# Side-chain replacements in a minibinder against aminopyrimidine aminohydrolase

Target, aminopyrimidine aminohydrolase: MRTTQRLYEAAHPIWEQCHDHPFVRGIGDGSLDLEKFRWFLLQDYLYLFDYARVFAYGVVKARDPGLMRTFSANVDAILGGEMKVHRAYMARLGITEEQVFSVQPALSNLSYTHYMLSCAAAGGPAEIIAAILSCSWSYAEIGTRLAAIPGAADHPFYGEWIRSYAGEDYQKTNDALVELMDTLAESCTEAEYQRLEEIFVNCSRYELGFWEMAWTLER

Starting binder: SLEEALAKLQAAQAKGEDLFERLYANGELRSEEGISSAVKEIIGYYDELLSDEDWKELAAAQNR

Predicted starting complex, target first:
């Protein structure tokens, strides 16, 4: 069984709760309160800087130039790609980058990002990918499912968010990370696998907590 | 030699980790420019310390 198949089976019950979360459903049916999406956007923008830092730690930990280039490319994809969607939404809402950096990360956000950075500092490339993959993969699945809802991807405000994660570029990037996880874990022992699963499941729990943070306007 | 290439790799990794930790602790990784600049500088340590021949040595050892 592929390592990522085992990881998916371990995390999938948590991801089903993410799919059923009223925040995510609200994006899909267009009913999500704009105040909650605004808070999510601010928090996720701050999160993405830390997410990029985790990939940057991967550059430090890489033991061959191919893997080094892979981690560097993902730093660029976050900073120049995914964050571009967020900046577009911030512009539509009249939010400046200065206003974003005056906001503190909510406790759930802070806990999540510190956990990922701790895993990166203590481990190597496999642990780094395990920490970031649950975010990438669960969003790819959310985007695909939301795009299948009639009219959702054409919604005048939330449609762009859905299309960005359901889109070919995001899906291919995630597929490459899934393949990388299998490659990095190919020779791992069962004990090493259990560490990767622990990280992946904990980060999946943080994903669910992030939706709840946005829904409750957690500070 | 392989031993020399490995020592260079480890030296570059140590420099990269030291830089990352210092910049993170100092709050200098809080912008796109800060993160991008740090990544470029880290990669530069590898470019300065390892030659193309060093990389060939490391790659050949993995295939043996």
């Amino acid at each position: 069984m592929r390592t990522t198949q085992r990881l998916y089976e371990a995390a999938h019950p948590i991801w089903e709760q993410c799919h059923d979360h009223p925040f995510v459903r609200g994006i899909g049916d267009g009913s999500l309160d704009l105040e909650k999406f605004r808070w999510f956007l601010l928090q996720d923008y701050l999160y993405l800087f830390d997410y990029a830092r985790v990939f940057a730690y991967g550059v430090v930990k890489a033991r061959d130039p191919g893997l080094m280039r892979t981690f560097s490319a993902n730093v660029d994809a976050i900073l120049g790609g995914e964050m571009k969607v967020h900046r577009a939404y911030m512009a539509r809402l009249g939010i400046t980058e200065e206003q974003v950096f005056s906001v503190q990360p909510a406790l759930s956000n802070l806990s999540y990002t510190h956990y990922m950075l701790s895993c990166a500092a203590a481990g190597g490339p496999a642990e780094i990918i395990a920490a970031i993959l649950s975010c990438s993969w669960s969003y790819a699945e959310i985007g695909t499912r939301l795009a299948a809802i009639p009219g959702a991807a054409d919604h005048p405000f939330y449609g762009e968010w859905i299309r960005s994660y359901a889109g070919e570029d995001y899906q291919k990037t995630n597929d490459a990370l899934v393949e990388l996880m299998d490659t990095l874990a190919e020779s791992c022992t069962e004990a090493e696998y259990q560490r990767l699963e622990e990280i992946f499941v904990n980060c999946s729990r943080y994903e669910l907590g992030f939706w709840e943070m946005a829904w409750t306007l957690e500070r | 030699s392989l031993e020399e290439a490995l020592a260079k790799l480890q030296a570059a990794q140590a420099k990269g980790e030291d830089l990352f930790e210092r910049l993170y602790a100092n709050g200098e990784l809080r912008s796109e420019e800060g993160i991008s600049s740090a990544v470029k500088e880290i990669i530069g340590y590898y470019d300065e310390l390892l030659s193309d021949e060093d990389w060939k040595e490391l790659a050949a050892a993995q295939n043996r």

All structures, and all judgments of whether a replacement strengthened, weakened or preserved binding, were computed rather than measured.

## Round 1: L9A, L29I and I35P

The interface after L9A, L29I and I35P was predicted to be far less stable. In the parent, here the starting binder, L9 lay against target R63, L29 against target R53, and I35 against target F49, R53 and L79. The variant could not be placed reliably. Proline probably disturbed binder helix 2, but its effect was not separated from the others.

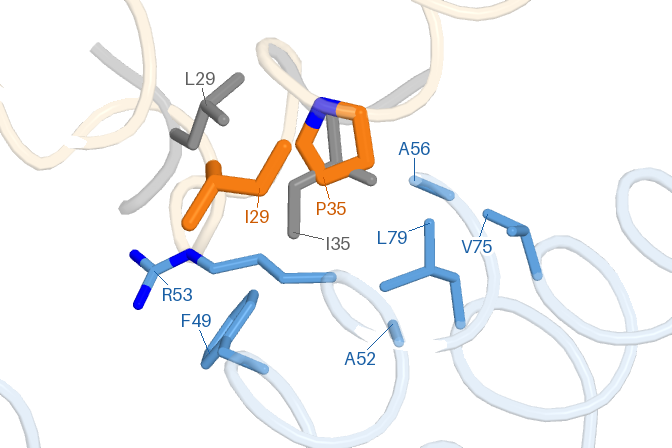
I35P and L29I laid onto the parent's pose near target F49, R53 and L79, with old side chains gray, new ones orange and target residues blue. These views use one predicted model apiece and draw its polar contacts as dashes; the text follows the consensus of the predictions, so the two can differ.

## Round 2: E21G

With E21G, the modelled binder held the target about as firmly as before. Glycine removed a hydrogen bond from binder helix 1 to target Y57, and binder I35 lost touch with target F49. The hydrogen bond therefore looked dispensable, but with nothing gained, the parent stayed.

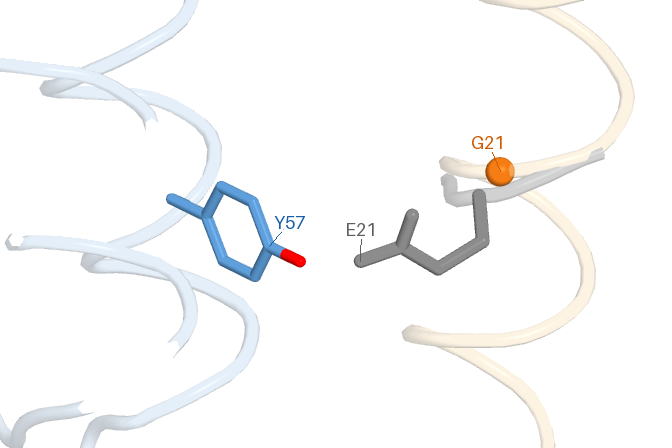
E21G beside target Y57.

## Round 3: L29G

L29G seemed binding-neutral in the prediction and was not kept. The loop leucine had leaned on target R53 and hydrogen-bonded to it through the backbone, whereas glycine only grazed target F49 and R53. Binder L9, Q13 and E21 lost contacts too, perhaps offset by binder R30 reaching target F49 and forming a salt bridge with target D50.

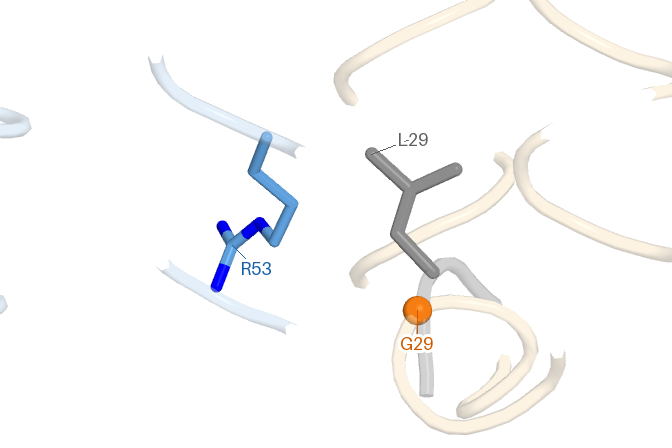
L29G beside target R53.

## Round 4: Q13I, L29G and I35L

The computed outcome for Q13I, L29G and I35L, relative to the parent, was a large loss. No trustworthy bound arrangement emerged. Since L29G alone had been tolerated, suspicion fell on the other two: isoleucine cannot make glutamine's hydrogen bond to the backbone of target A62, and leucine's different branching may have fitted poorly against target F49 and L79.

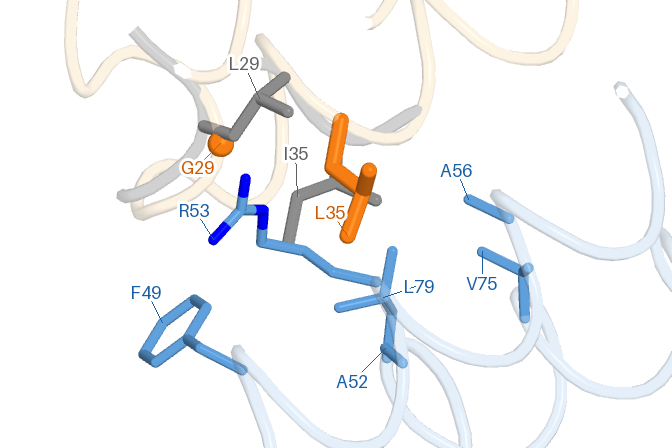
I35L and L29G near target F49, R53 and L79.

## Round 5: Q13F

After Q13F, the predicted interface was far less stable. The glutamine on binder helix 1 had hydrogen-bonded to the backbone of target A62, in a loop. Phenylalanine offered bulk and no polar group, plausibly a poor match for that backbone, although the model was too uncertain to show where the ring went.

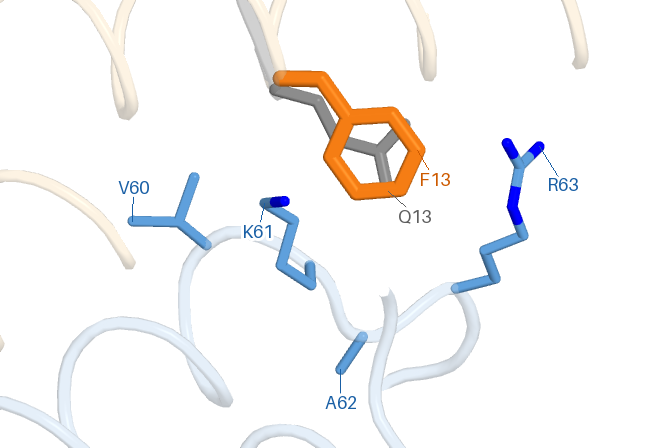
Q13F beside target V60, K61, A62 and R63.

## Round 6: I35F

With I35F, the binder was expected to hold the target far less firmly. Isoleucine had nestled among target F49, R53 and L79, and the variant found no dependable placement. Both side chains are hydrophobic, so the likely problem was shape, with too little room for a rigid ring.

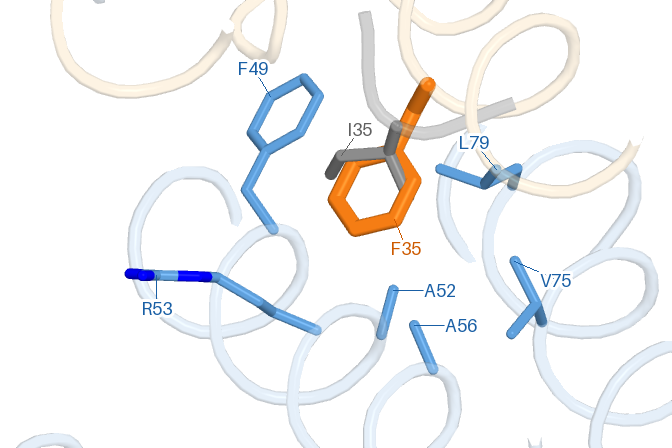
I35F among target F49, A52, R53 and L79.

## Round 7: Q13D

Q13D seemed to hurt predicted binding. Aspartate lost the hydrogen bond to target A62 and merely brushed target V60. Binder L9, L29 and I35 also gave up packing, though binder V39 gained target V59. Taken with Q13F, this suggested that the site needed glutamine's reach and hydrogen-bond donor, and that polarity alone was insufficient.

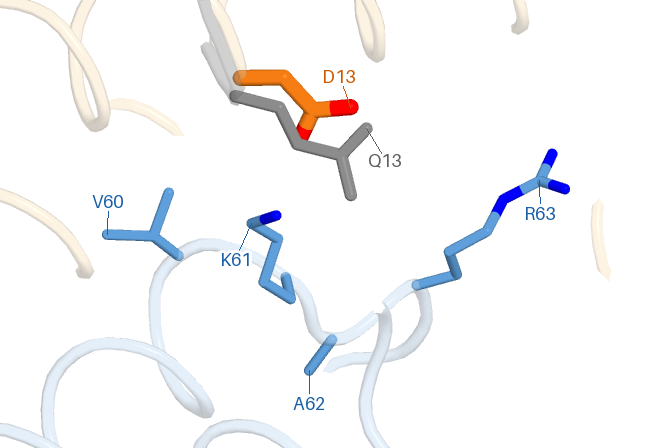
Q13D beside target V60, K61, A62 and R63.

## Round 8: F20L

Against the parent, the computed outcome for F20L was a large gain, and this variant became the new parent. Leucine on helix 1 kept the ring's contacts with target A56 and Y57 but released target R53. Binder E17 gained a salt bridge with target K61, while binder E32 added a hydrogen bond to target Y45 and contact with target M83.

The smaller side chain may have let the helices settle better. That apparently outweighed losing the hydrogen bonds from binder E21 and L29, and the contact between binder Y24 and target L117.

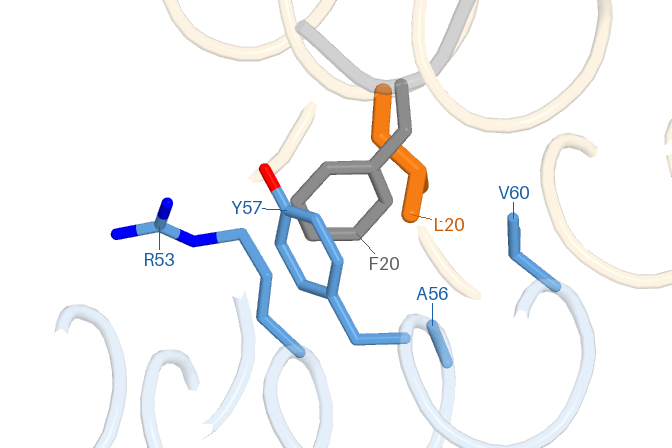
F20L near target R53, A56, Y57 and V60.

## Round 9: L20N, E32Y and R64S

The modelled interface after L20N, E32Y and R64S was far less stable. Binder N20 kept target Y57 but lost A56. Binder Y32 retained target L79 and reached D76 and G80, but gave up glutamate's links to target Y45, F49, M83 and R87. Binder position 64 made no lasting contact in either form, so the other two replacements were the likelier causes.

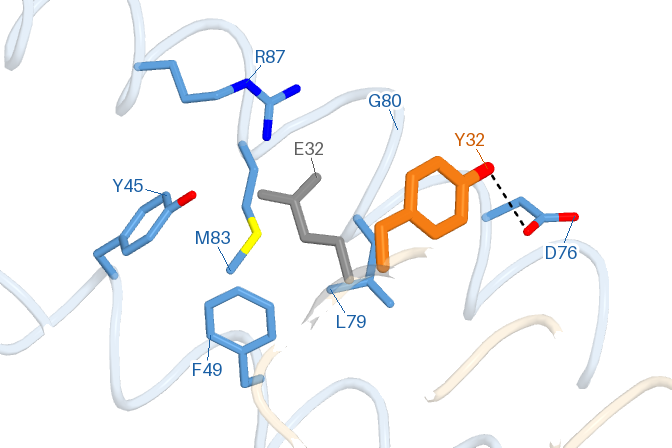
E32Y among target Y45, D76, L79, M83 and R87.

## Round 10: L20K

With L20K, the binder was predicted to hold the target far less firmly. Lysine still met target Y57 but no longer A56, and binder E32 lost target Y45 and M83. Extra packing by binder Y24 and I35 did not make up the difference. A charged group was probably unwelcome on this largely nonpolar patch.

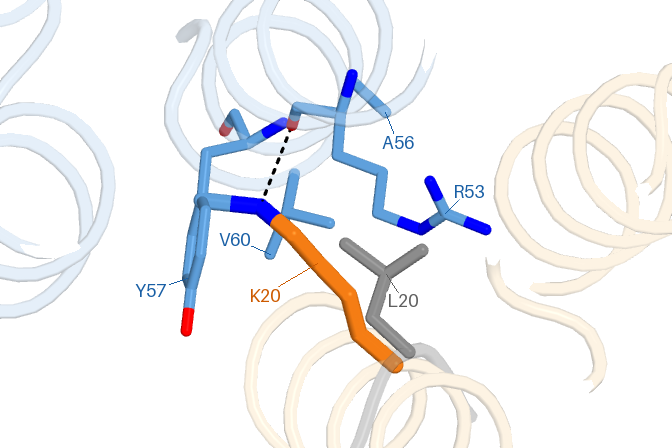
L20K near target R53, A56, Y57 and V60.

## Round 11: A59V

A59V appeared neutral for computed binding, so the parent stayed. Alanine on binder helix 3 had no persistent partner, whereas valine reached target D64, and binder Q62 engaged target R63, including its backbone. These added contacts brought no clear benefit.

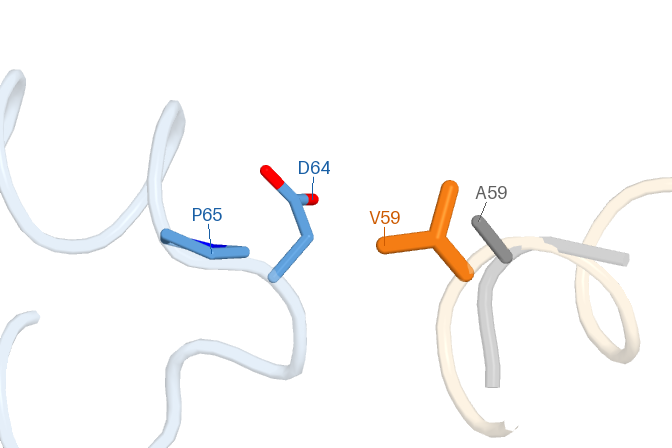
Binder A59V beside target D64 and P65.

## Round 12: L6E, Y46F and A59V

The predicted outcome for L6E, Y46F and A59V was a gain over the parent, and all three were carried forward. Where binder L6 had made no lasting contact, E6 formed a salt bridge with target R63. Binder F46, on helix 2, traded tyrosine's hydrogen bond to the backbone of target V60 for nonpolar contact with that residue, and kept target M68. Binder V59 again met target D64.

A59V alone had been neutral, which pointed toward the new charge pair or the more hydrophobic ring, but neither was tested by itself.

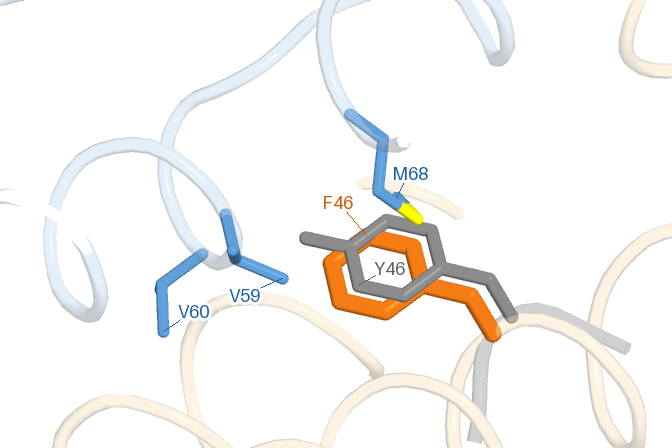
Y46F against target V59, V60 and M68.

## Round 13: L20F, Y24K and L29I

After L20F, Y24K and L29I, the interface was computed to be less stable. Binder F20 touched target V60 as well as A56 and Y57. Binder K24 lost tyrosine's contact with target R53, while binder I29 stayed against that arginine. Undoing F20L was a plausible cause, though placing lysine near a positive target residue may have contributed.

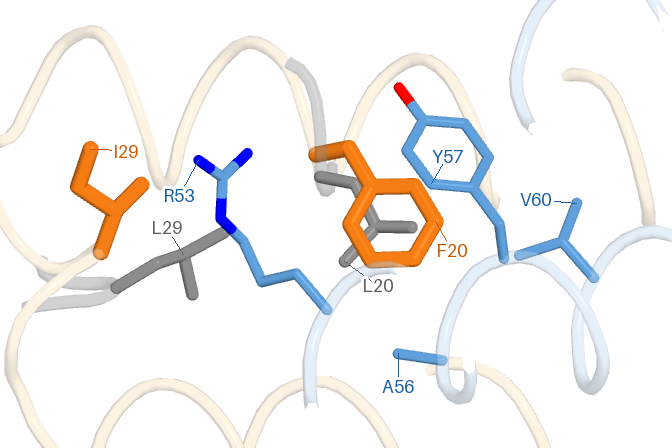
L20F and L29I near target R53, A56, Y57 and V60.

## Round 14: R30S, I42F and W55R

With R30S, I42F and W55R, the modelled binder held the target far less firmly. Tryptophan on helix 3 had covered target R63, D64, P65 and M68, of which arginine kept only P65. Binder F42 spread from target V60 onto target V59 and M68, while binder position 30 remained marginal. Binder E32 also lost target Y45, F49 and M83. Removing the broad indole or crowding helix 2 could each have been responsible.

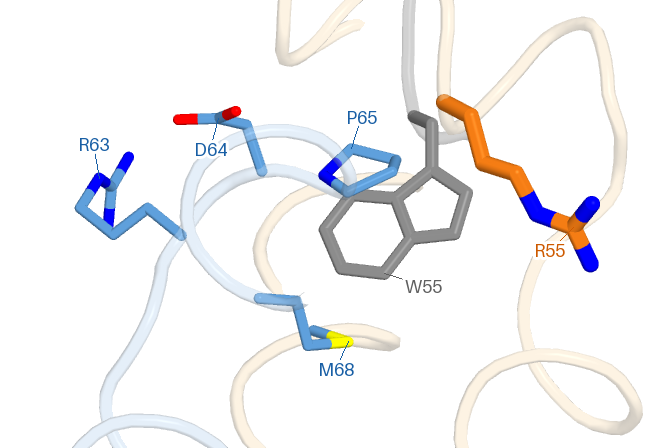
W55R beside target R63, D64, P65 and M68.

## Round 15: E17W

E17W seemed to leave predicted binding about where it was, and was not kept. In this parent, the helix 1 glutamate only skimmed target V60 and K61. Tryptophan lay against both and reached target Y57 and A121, and binder E21 regained its hydrogen bond to target Y57. The contacts did not explain why this broader footprint failed to help.

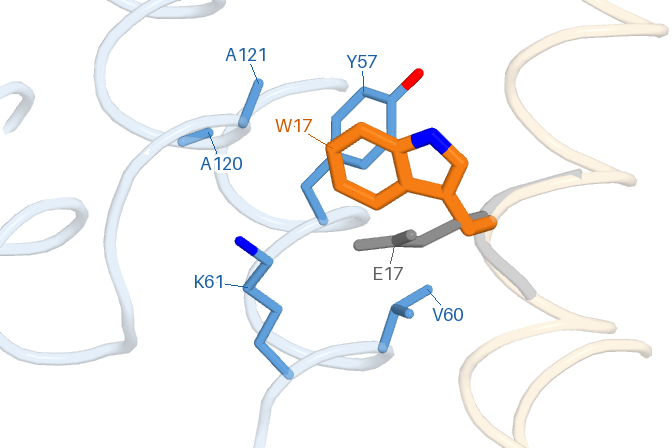
E17W near target Y57, V60, K61 and A121.

## Round 16: L20M, E32F and S36D

Compared with the parent, the computed outcome for L20M, E32F and S36D was a loss. Binder M20 kept leucine's partners and added target R53. Binder F32 lay among target Y45, F49, L79 and M83 but lacked the hydrogen bond to Y45 and the salt bridge with R87. Binder D36, replacing a serine that grazed target L79, put negative charge near target D76. Either electrostatic change may have hurt, and a cost from methionine could not be excluded.

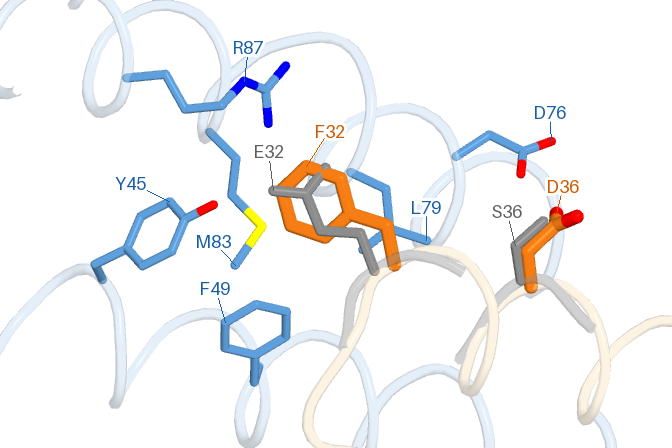
E32F and S36D near target Y45, D76, L79 and R87.

## Round 17: L29E

The interface after L29E was predicted to be about as stable as before, and the parent stayed. Glutamate rested against target R53 as leucine had, without forming a salt bridge. Binder Y24 lost that arginine while binder I35 gained it. As with L29G, the loop side chain seemed to matter little.

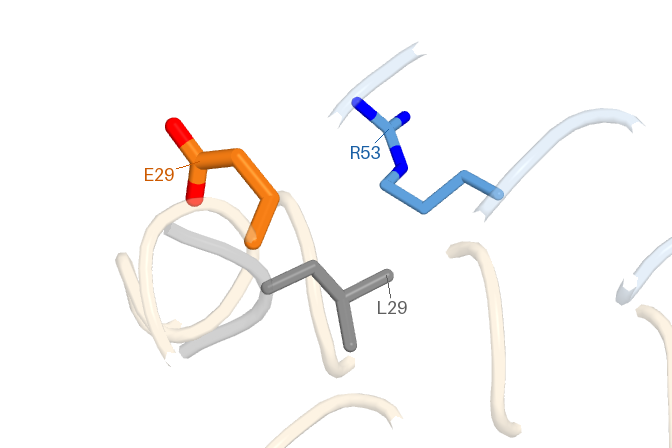
L29E beside target R53.

## The design with L6E, F20L, Y46F and A59V

The best design overall came from round 12 and was predicted to bind far better than the starting binder.

Its sequence: SLEEAEAKLQAAQAKGEDLLERLYANGELRSEEGISSAVKEIIGYFDELLSDEDWKELVAAQNR

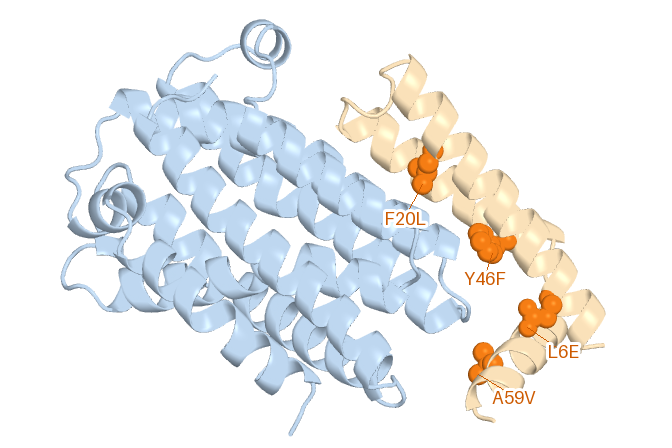
The whole complex, with the target pale blue, the binder pale orange and the side chains from L6E, F20L, Y46F and A59V as orange spheres.

## What this target wants from a binder

The predictions favored moderately sized aliphatic side chains against the target helix running from F49 to V60. The clearest cases were binder L20 on target A56 and Y57, and binder I35 on target F49, A52 and L79. Phenylalanine at either position, or lysine at 20, fared much worse. Binder V39, I42 and F46 extended the nonpolar surface over target V75, V60 and M68, and binder W55 covered the target loop at R63 and D64, although none of these was tested alone.

Around that core, the predictions favored well-matched polar groups. Binder Q13, hydrogen-bonded to the backbone of target V60 in the best design, had tolerated neither phenylalanine nor aspartate. Glutamates at binder positions 6 and 32 paired with target R63 and R87, respectively, with support only from combined replacements. Similarly mixed evidence argued against proline in helix 2, an acid facing target D76, and giving up binder W55.

Binder positions 17, 21, 29 and 59 accepted the single replacements tried with little predicted effect, even when contacts were added. The models favored a good fit at binder positions 13, 20 and 35 over a larger footprint.